Reading a designed minibinder for a Vibrio transhydrogenase subunit, one mutant at a time

The target is NAD/NADP transhydrogenase subunit beta from Vibrio, and the binder is a 68-residue minibinder.

Target sequence: MALLFQSQLCMLGDQTFSVEQLANNTLRPSEKNELIPQTRESSVLPAHDRLTHYSEALSECGVEGQVYLLLPKLSDKVELQRITTLLLSVFQQVEPQHLALYPYGSASFLMALSRIQREVKQTKPLWIVALHVADAKGDHDSLVVARCSAQKQGLIFNKIAIDLQLDSSNTAVSHVVKQLGNSCAQELDELMLSTEGNEPVWLDSIQFLSPWVNRDTSYRLIGTTTGSLGASGGVLKAICACLQPKETHDKNYSGIQLDIERGGYAVGATYRWGSE

Starting binder: MIRLFIFYKRDDDDDEYEFNVPVDDDDDDGKLKGFTLALFAAFVAEINVDDVDDDDIEELLNDVIDEA

A model of the two together, with the target as the first chain:
């Protein structure tokens, strides 16, 4: 099944941003591009006040029908209340049975992807609402609202690998990347990678892809432009993969996506652009 | 009901389990309470993901709901 992901709203900190410029920046990082997201300190306001702007913007998106909520991994009960305030607008507009919750931070999108593939319809897109709440280390909040539809041409995901344990040896990342490498059938055109956590373990694990990478393989690191994206990162990577130039789509363009949630989860997928 | 999707290991494979969290439509705060409970249930499930099977995790989560 071929999928198309399209943004409805993208916010980083208190500003909207262009996913087209983000996608171009990650394709050609050596060129001078005007970066919309800036590396600023997080707002001095409390999280509740920062997220009030997101609730207003979200209420204007017209989210309806089937909704996938991709949310932060909760570390304590206090964060729970902060997140629920933001999402009140979605609750007012959407029947509870149409909400699907994936509170797994950076891993949320790929963990939801198998069900998204089963529930998406050709005539009715489903909605994805992804939230990241900044922590105290100069991070930025982000909100991504996207639509997913089944299409004749689009992203085809054929392997999704999940490992729920990231122990002190960091073996979860290695296990996921090894499974992705074992499922590859052609050289990869791109790697949609995560740099969250600044651990060298994912760099060592990427060597398991060495049979499938070449000098033309694009290493796309969205986080170097935006900073940490949390649950918003996975769906943004999928949107960026959909925004490839036409000539790359004509070549059956292939890649992998790797998402790592600090302290818990490693998830990855192989994909190609193709026909259903 | 709000659909919460919980992941746990089963026979060396990760499985998705749909846990349905009730929403009291007669309570003005019913949706908020249901959503809050769903997120707490997900937290409880995460800390026990290695030590339980299908029947045990459902019982654990129902106990969480009953205590609320």
């Amino acid at each position: 099944m071929a999928l198309l992901f399209q943004s409805q709203l993208c916010m980083l900190g208190d500003q909207t941003f262009s996913v087209e410029q983000l996608a171009n920046n990650t394709l050609r990082p050596s060129e001078k591009n005007e970066l919309i997201p800036q590396t600023r300190e997080s707002s001095v306001l409390p999280a509740h006040d920062r997220l009030t702007h997101y609730s207003e913007a979200l209420s204007e998106c017209g989210v309806e029908g089937q909704v996938y909520l991709l949310l932060p991994k909760l570390s304590d009960k206090v964060e729970l209340q902060r997140i629920t305030t933001l999402l009140l607008s979605v609750f007012q507009q959407v029947e509870p049975q149409h909400l699907a919750l994936y509170p797994y931070g950076s891993a949320s999108f790929l963990m939801a992807l198998s069900r998204i593939q089963r529930e998406v319809k050709q005539t009715k897109p489903l909605w994805i609402v992804a939230l990241h709440v900044a922590d105290a280390k100069g991070d930025h909040d982000s909100l991504v609202v996207a639509r997913c539809s089944a299409q004749k041409q689009g992203l085809i995901f054929n392997k999704i690998a999940i490992d729920l344990q990231l122990d002190s040896s960091n073996t979860a990342v290695s296990h996921v990347v090894k499974q992705l490498g074992n499922s590859c059938a052609q050289e990869l055109d791109e790697l949609m990678l995560s740099t969250e956590g600044n651990e060298p373990v994912w760099l060592d694990s990427i060597q398991f892809l060495s049979p499938w990478v070449n000098r033309d393989t694009s290493y796309r690191l969205i986080g170097t432009t935006t900073g940490s994206l949390g649950a918003s990162g996975g769906v943004l990577k999928a949107i960026c993969a959909c925004l490839q130039p036409k000539e790359t789509h004509d070549k059956n363009y292939s890649g992998i996506q790797l998402d790592i949630e600090r302290g818990g989860y490693a998830v990855g997928a192989t994909y190609r652009w193709g026909s259903e | 009901m709000i659909r919460l999707f919980i992941f746990y290991k089963r026979d060396d494979d990760d499985d998705e389990y749909e846990f349905n969290v009730p929403v009291d439509d007669d309570d003005d705060d019913g949706k908020l309470k249901g959503f809050t409970l769903a997120l707490f249930a997900a937290f409880v499930a995460e800390i026990n993901v290695d030590d339980v099977d299908d029947d045990d995790i459902e019982e654990l989560l129902n106990d969480v709901i009953d205590e609320a």

Every effect reported here rests on how a structure prediction model scores the interface; the structures and outcomes are computed, and nothing has been measured.

The first mutant is R3Y/D14R/E18S/F43L. R3 lies in the binder's first strand, D14 and E18 in its second, and F43 in its helix. The starting design, which is the first reference, has no reliably predicted placement on the target, so what these residues touch is unknown. The mutant underperforms in silico, and the reference stays. The new side chains have no dependable placement either. The replacements alter charge at three positions and trim an aromatic ring at the fourth, but the contacts cannot say which change matters.

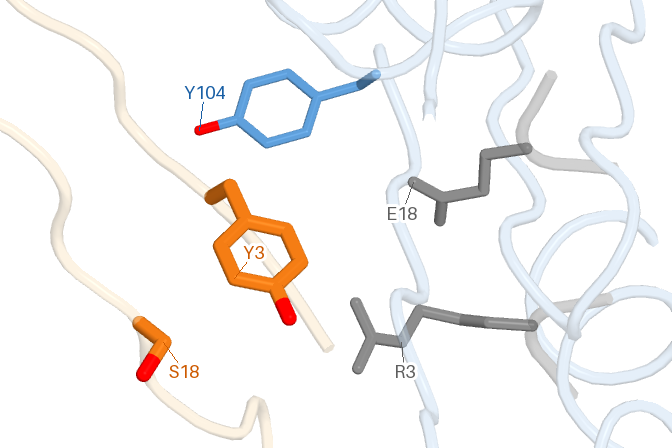
Close-up of R3Y and E18S, with the old side chains in gray, the new ones in orange and the target's Y104 in blue; the old binder is laid onto the new pose. The close-ups each come from a single predicted structure, whose polar contacts are dashed; the description keeps to bonds found in a majority of the models.

The second mutant, L4Q/E18L, swaps polarity in both strands: a nonpolar residue becomes polar in strand 1, and an acidic one becomes nonpolar in strand 2. The old contacts are again undefined. This mutant is inferior by the score, so the reference is unchanged. With no trustworthy pose before or after, the most one can infer is that this exchange of polarity does not help the binder settle on the target.

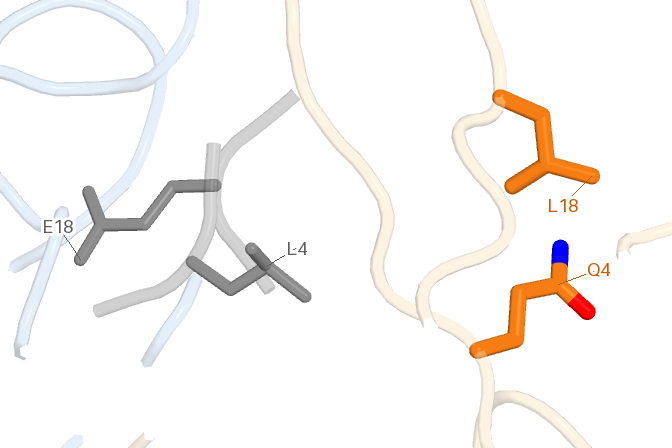
Close-up of L4Q and E18L, with the old binder laid onto the new pose and no target residue close enough to be drawn.

Next comes R3L/D50N. R3 would lose its positive charge in strand 1, and D50, in the loop after the helix, its negative one. Neither has a known partner on the target. The pair is computed to be unfavorable and is not carried forward. The pose remains uncertain, so the loss of charge is only a possible cause.

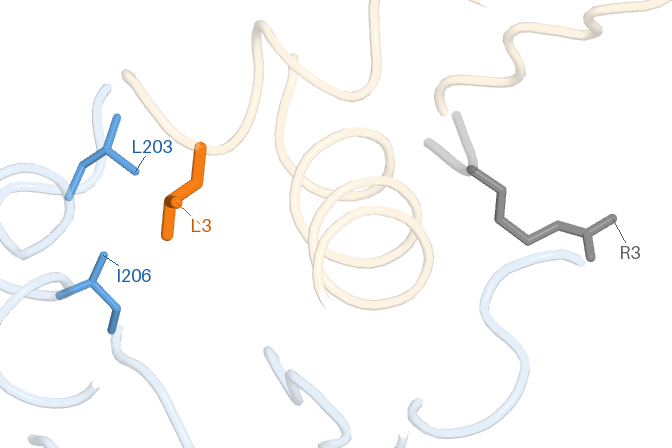
Close-up of R3L, with the old binder laid onto the new pose and the target's L203 and I206 drawn.

The fourth mutant is E16T/E46G, which removes an acidic side chain from strand 2 and another from the helix. What the two glutamates touched cannot be stated with confidence. The mutant is predicted to diminish binding, and the reference holds. No reliable contacts appear. Glycine generally loosens helices, which may contribute, but the two replacements were not separated.

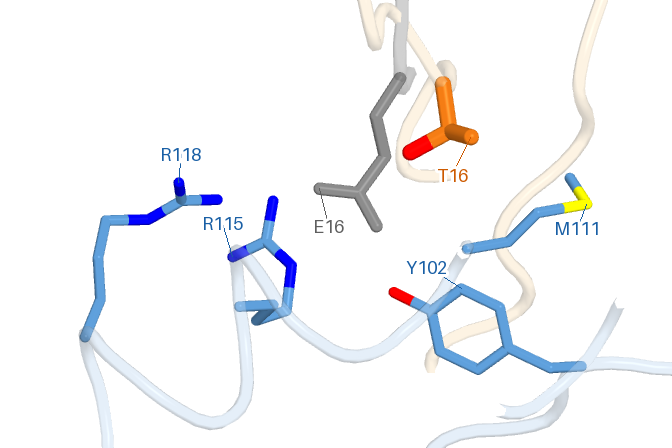
Close-up of E16T, with the target's Y102, M111, R115 and R118 drawn.

D14M/T36E puts a nonpolar side chain in strand 2 and an acidic one in the helix. As before, the reference offers no dependable contacts for D14 or T36. This mutant is predicted to boost binding by a large margin, and it becomes the new reference. Now there is a pose to read: M14 lies against the target's I162 and L164, while E36 touches K77 and L80 and forms a salt bridge with K77. Nonpolar against nonpolar and negative against positive are both sensible matches, though the gain belongs to the pair.

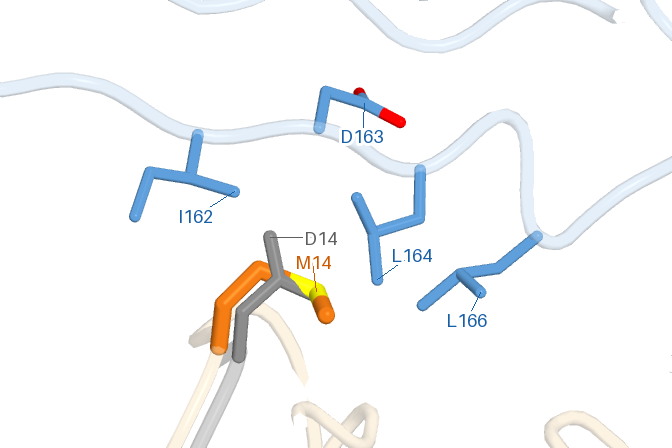
Close-up of D14M, with the target's I162, D163, L164 and L166 drawn.

K31L/F43M changes two helix positions. In the reference, K31 rests on the target's F91 and F43 on S75. The mutant outperforms the reference in silico and replaces it. The whole pose shifts: L31 now meets Q81 and T84, and M43 meets L166. Elsewhere, I2 gains L88 and L99, the side chain of R3 hydrogen-bonds to the backbone of Q97, and D25 is no longer close to the like-charged E95. L32 loses T84, and D28 loses L88. An uncharged residue at 31 may suit this surface better, but the shift spreads the credit widely.

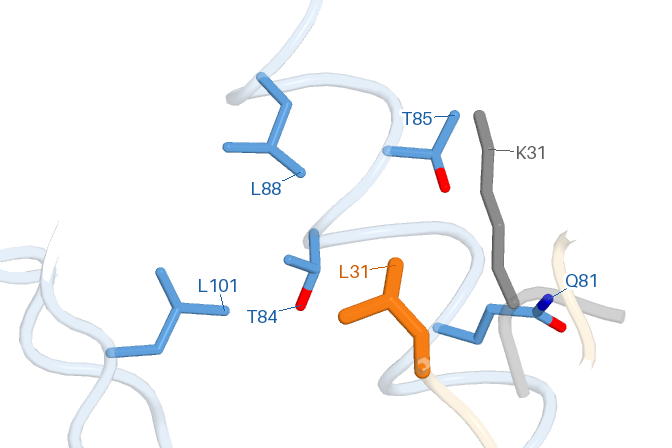
Close-up of K31L, with the old binder laid onto the new pose and the target's Q81, T84, T85, L88 and L101 drawn.

In L32R/V49F, the helix residue L32 starts out against the target's K77, V78 and Q81, whereas V49, in the loop after the helix, has no lasting contact. The two replacements are predicted to be harmless, leaving the score about level, and the reference stays. R32 keeps only V78, F49 still finds no partner, and F35 picks up L101. Arginine and K77 are both positive, which may explain the lost contact there; the gain at F35 may offset it.

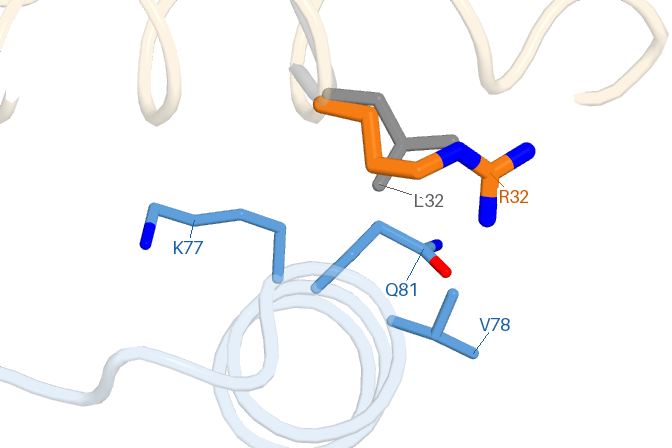
Close-up of L32R, with the target's K77, V78 and Q81 drawn.

A38I/A42P alters two small helix residues. A38 touches the target's Y104, and A42 touches L164 and Y265. By the score this mutant is neither superior nor inferior, and it is not adopted. I38 reaches P103 as well as Y104, while P42 trades its old partners for L166. At the same time F35 loses L71 and M43 loses L166. The larger nonpolar side chain at 38 does gain a contact, and the losses elsewhere probably cancel it.

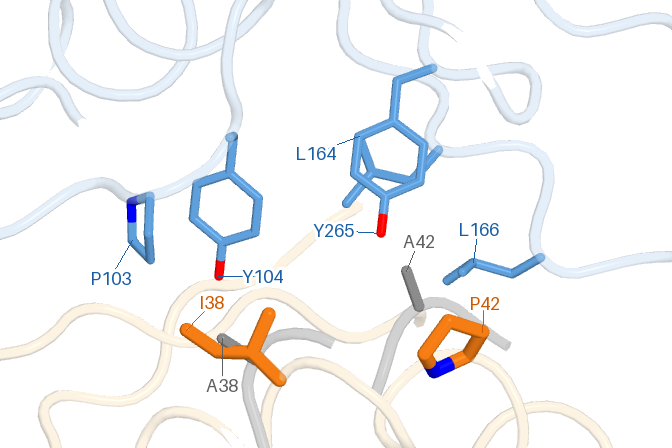
Close-up of A38I and A42P, with the target's P103, Y104, L164, L166 and Y265 drawn.

M1D/L31K places a negative charge at the start of the chain and a positive one in the helix. M1 pairs backbone to backbone with the target's Q97, and L31 sits on Q81 and T84. The mutant is predicted to be strongly harmful, so the reference survives. D1 keeps its backbone pairing, but K31 has no steady contact. The pose also moves: F7 loses a backbone hydrogen bond to Y104, L32 loses V78, and F35 exchanges L71 for L101. K9 gains a salt bridge with D167, and L39 gains L80, evidently too little to compensate. The lost nonpolar contact at 31 is a plausible cause, though M1D came with it.

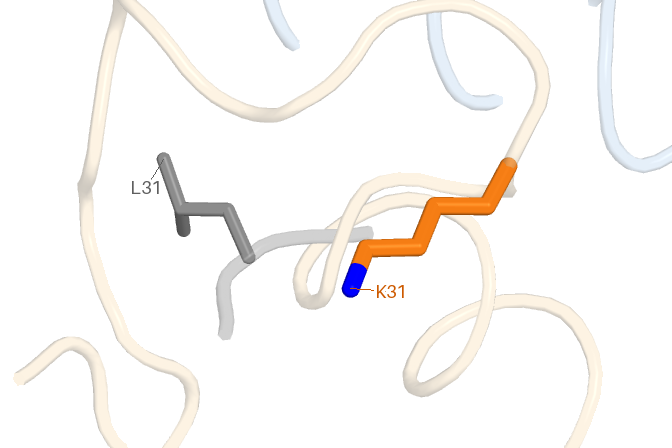
Close-up of L31K, with the old binder laid onto the new pose and no target residue close enough to be drawn.

M1G/D11G/L32R/E46Q combines four replacements. M1 pairs with Q97 through its backbone, L32 touches K77, V78 and Q81, and neither D11, in the loop between the strands, nor E46, in the helix, has a steady partner. The combination is computed to be favorable and becomes the reference. G1 retains the backbone pairing, G11 stays free of the target, R32 moves to L88, and Q46 now touches K73 and Y104. With the pose shifted, L31 gains L88 and Q92 and F35 gains L87, while I2 loses L88 and L99 and R3 loses its side-chain hydrogen bond to the backbone of Q97. Glutamine's polar, uncharged side chain is a reasonable match for the new surroundings at 46, but no single replacement can claim the result.

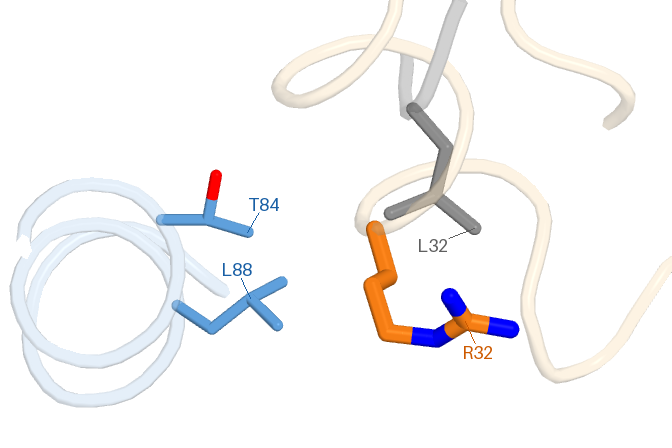
Close-up of L32R, with the old binder laid onto the new pose and the target's T84 and L88 drawn.

K9R/D50N starts from two residues, one in strand 1 and one in the loop after the helix, that have no steady target contact. The effect is computed to be negligible, and the reference is kept. R9 forms a salt bridge with the target's D163, N50 lightly grazes L166, and M43 gains L80. Opposite charges explain the new bridge, yet it brings no predicted gain, perhaps because it sits in an exposed spot.

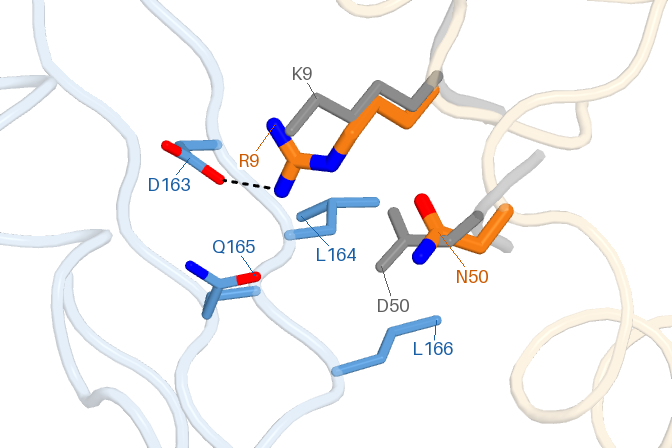
Close-up of K9R and D50N, with the target's D163, L164, Q165 and L166 drawn.

M14V/F35L/F40L/V49F reshapes four nonpolar positions. M14 touches the target's I162 and L164; F35 touches L87, L88 and L99; F40 touches L80; V49 only brushes L166. Taken together, the replacements leave predicted binding about where it was, and the reference remains. V14 keeps both partners, L35 loses L99, L40 has only a faint contact with L80, and F49 shifts to a faint one with L164. F7 gains Y104, K9 a salt bridge with D163, and M43 gains L80, while A42 loses P103. The smaller side chains at 35 and 40 likely give up some contact that the gains make good.

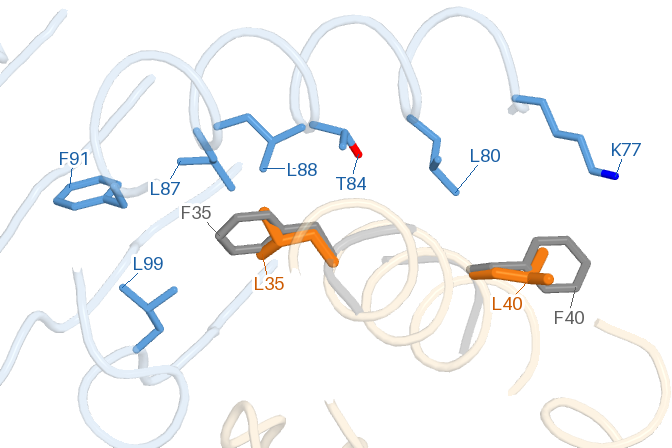
Close-up of F35L and F40L, with the target's K77, L80, T84, L87, L88, F91 and L99 drawn.

R3Y/F35W tests a strand position and a helix position. R3 rests on Q97, pairs through its backbone with L99 and L101, and forms a salt bridge with E119, although the like-charged R115 is close by. F35 covers L87, L88 and L99. The mutant is far inferior by the score, and the reference stands. Y3 keeps Q97 and the backbone pairing but not the salt bridge. W35 spreads further, adding L69 and L101; E18 gains a salt bridge with R115, L4 gains L101, and I2 loses it. Losing the charge match with E119 may be costly, but the larger ring at 35 could also be at fault.

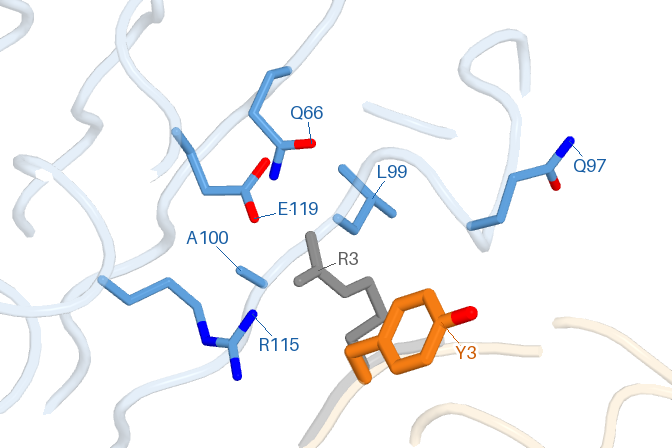
Close-up of R3Y, with the target's Q66, Q97, L99, A100, R115 and E119 drawn.

A38L/Q46L makes two helix positions more greasy. A38 only skims L101, and Q46 touches K73 and Y104. This mutant is predicted to diminish binding severely and is set aside. L38 still only skims L101, and L46 leaves its old partners for a faint contact with L166. G1 loses its backbone pairing with Q97, despite new contacts from R3 to Q97 and A100 and from L4 to L101. Leucine cannot replace the polar contact glutamine can offer near K73, a likely part of the loss.

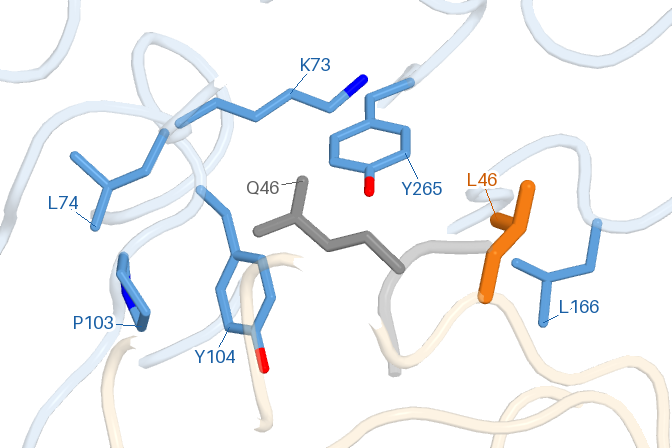
Close-up of Q46L, with the target's K73, L74, P103, Y104, L166 and Y265 drawn.

M14V/D28Q/F40L repeats two replacements seen earlier and adds one in the loop before the helix. M14 touches I162 and L164, F40 touches L80, and D28 touches nothing steadily. The trio is predicted to be helpful and becomes the reference. V14 now meets I162 and Y265, L40 only grazes L80, and Q28 remains without a partner. F7 gains contacts with Y104 and Y265 and a backbone hydrogen bond to Y265, while M43 loses S75. The better-placed aromatic F7 may account for the gain. M14V and F40L made no difference in their earlier company, so they do not guarantee it.

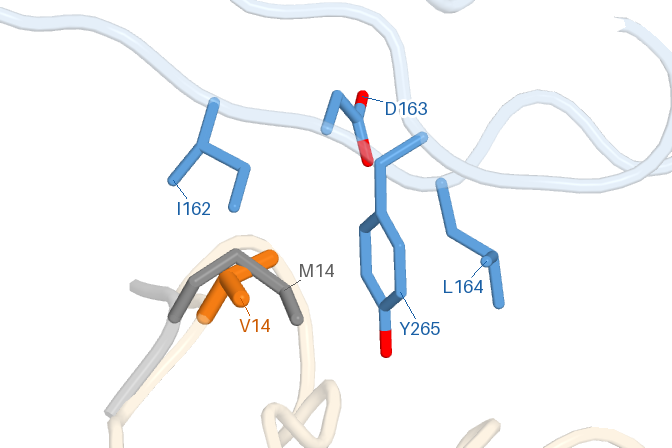
Close-up of M14V, with the target's I162, D163, L164 and Y265 drawn.

That mutant is the best design overall, and it is predicted to be far better than the starting one.

Final binder: GIRLFIFYKRGDDVDEYEFNVPVDDDDQDGLRKGFELALLAAMVAQINVDDVDDDDIEELLNDVIDEA

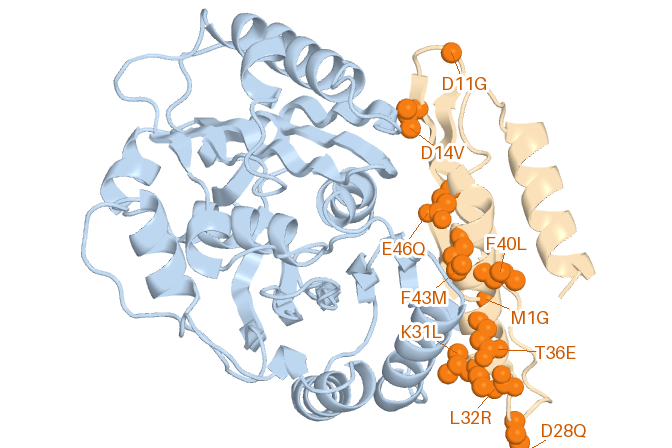
The whole final complex, with the target in pale blue, the binder in pale orange and the side chains that differ from the start as orange spheres.

What does this target want from a binder, as far as the predictions go? First, a strand that runs along its own Q97 to Y104 stretch. In the final model, binder residues 1, 3, 5 and 7 contribute backbone hydrogen bonds there or to Y265, and F5 and F7 add aromatic surface against Y102, Y104, M111 and Y265. Position 14 favors a modest nonpolar side chain, methionine or valine, facing I162.

Second, charge in the right places. R3 pairs with E119, and every mutant that replaced it scored worse, though always alongside other changes. E16 meets Y102, R115 and R118 in the final model; its one replacement also scored worse, again in company.

Third, a helix with a nonpolar face. L31, F35, L39 and M43 cover L74, L80, L87 and L88. Leucine is favored over lysine at 31 in both directions tried, and phenylalanine at 35 serves well, with leucine tolerated and tryptophan suspect. E36 arrived with a large gain, but its salt bridge with K77 is absent from the final model, where it touches L80 and T84. At 46, glutamine suits K73 and L74 better than leucine appears to.

The predictions therefore advise against lysine at 31, removing the charge at 3, or making 46 nonpolar. They also caution that a new contact, such as the salt bridge from position 9 to D163, need not improve the score.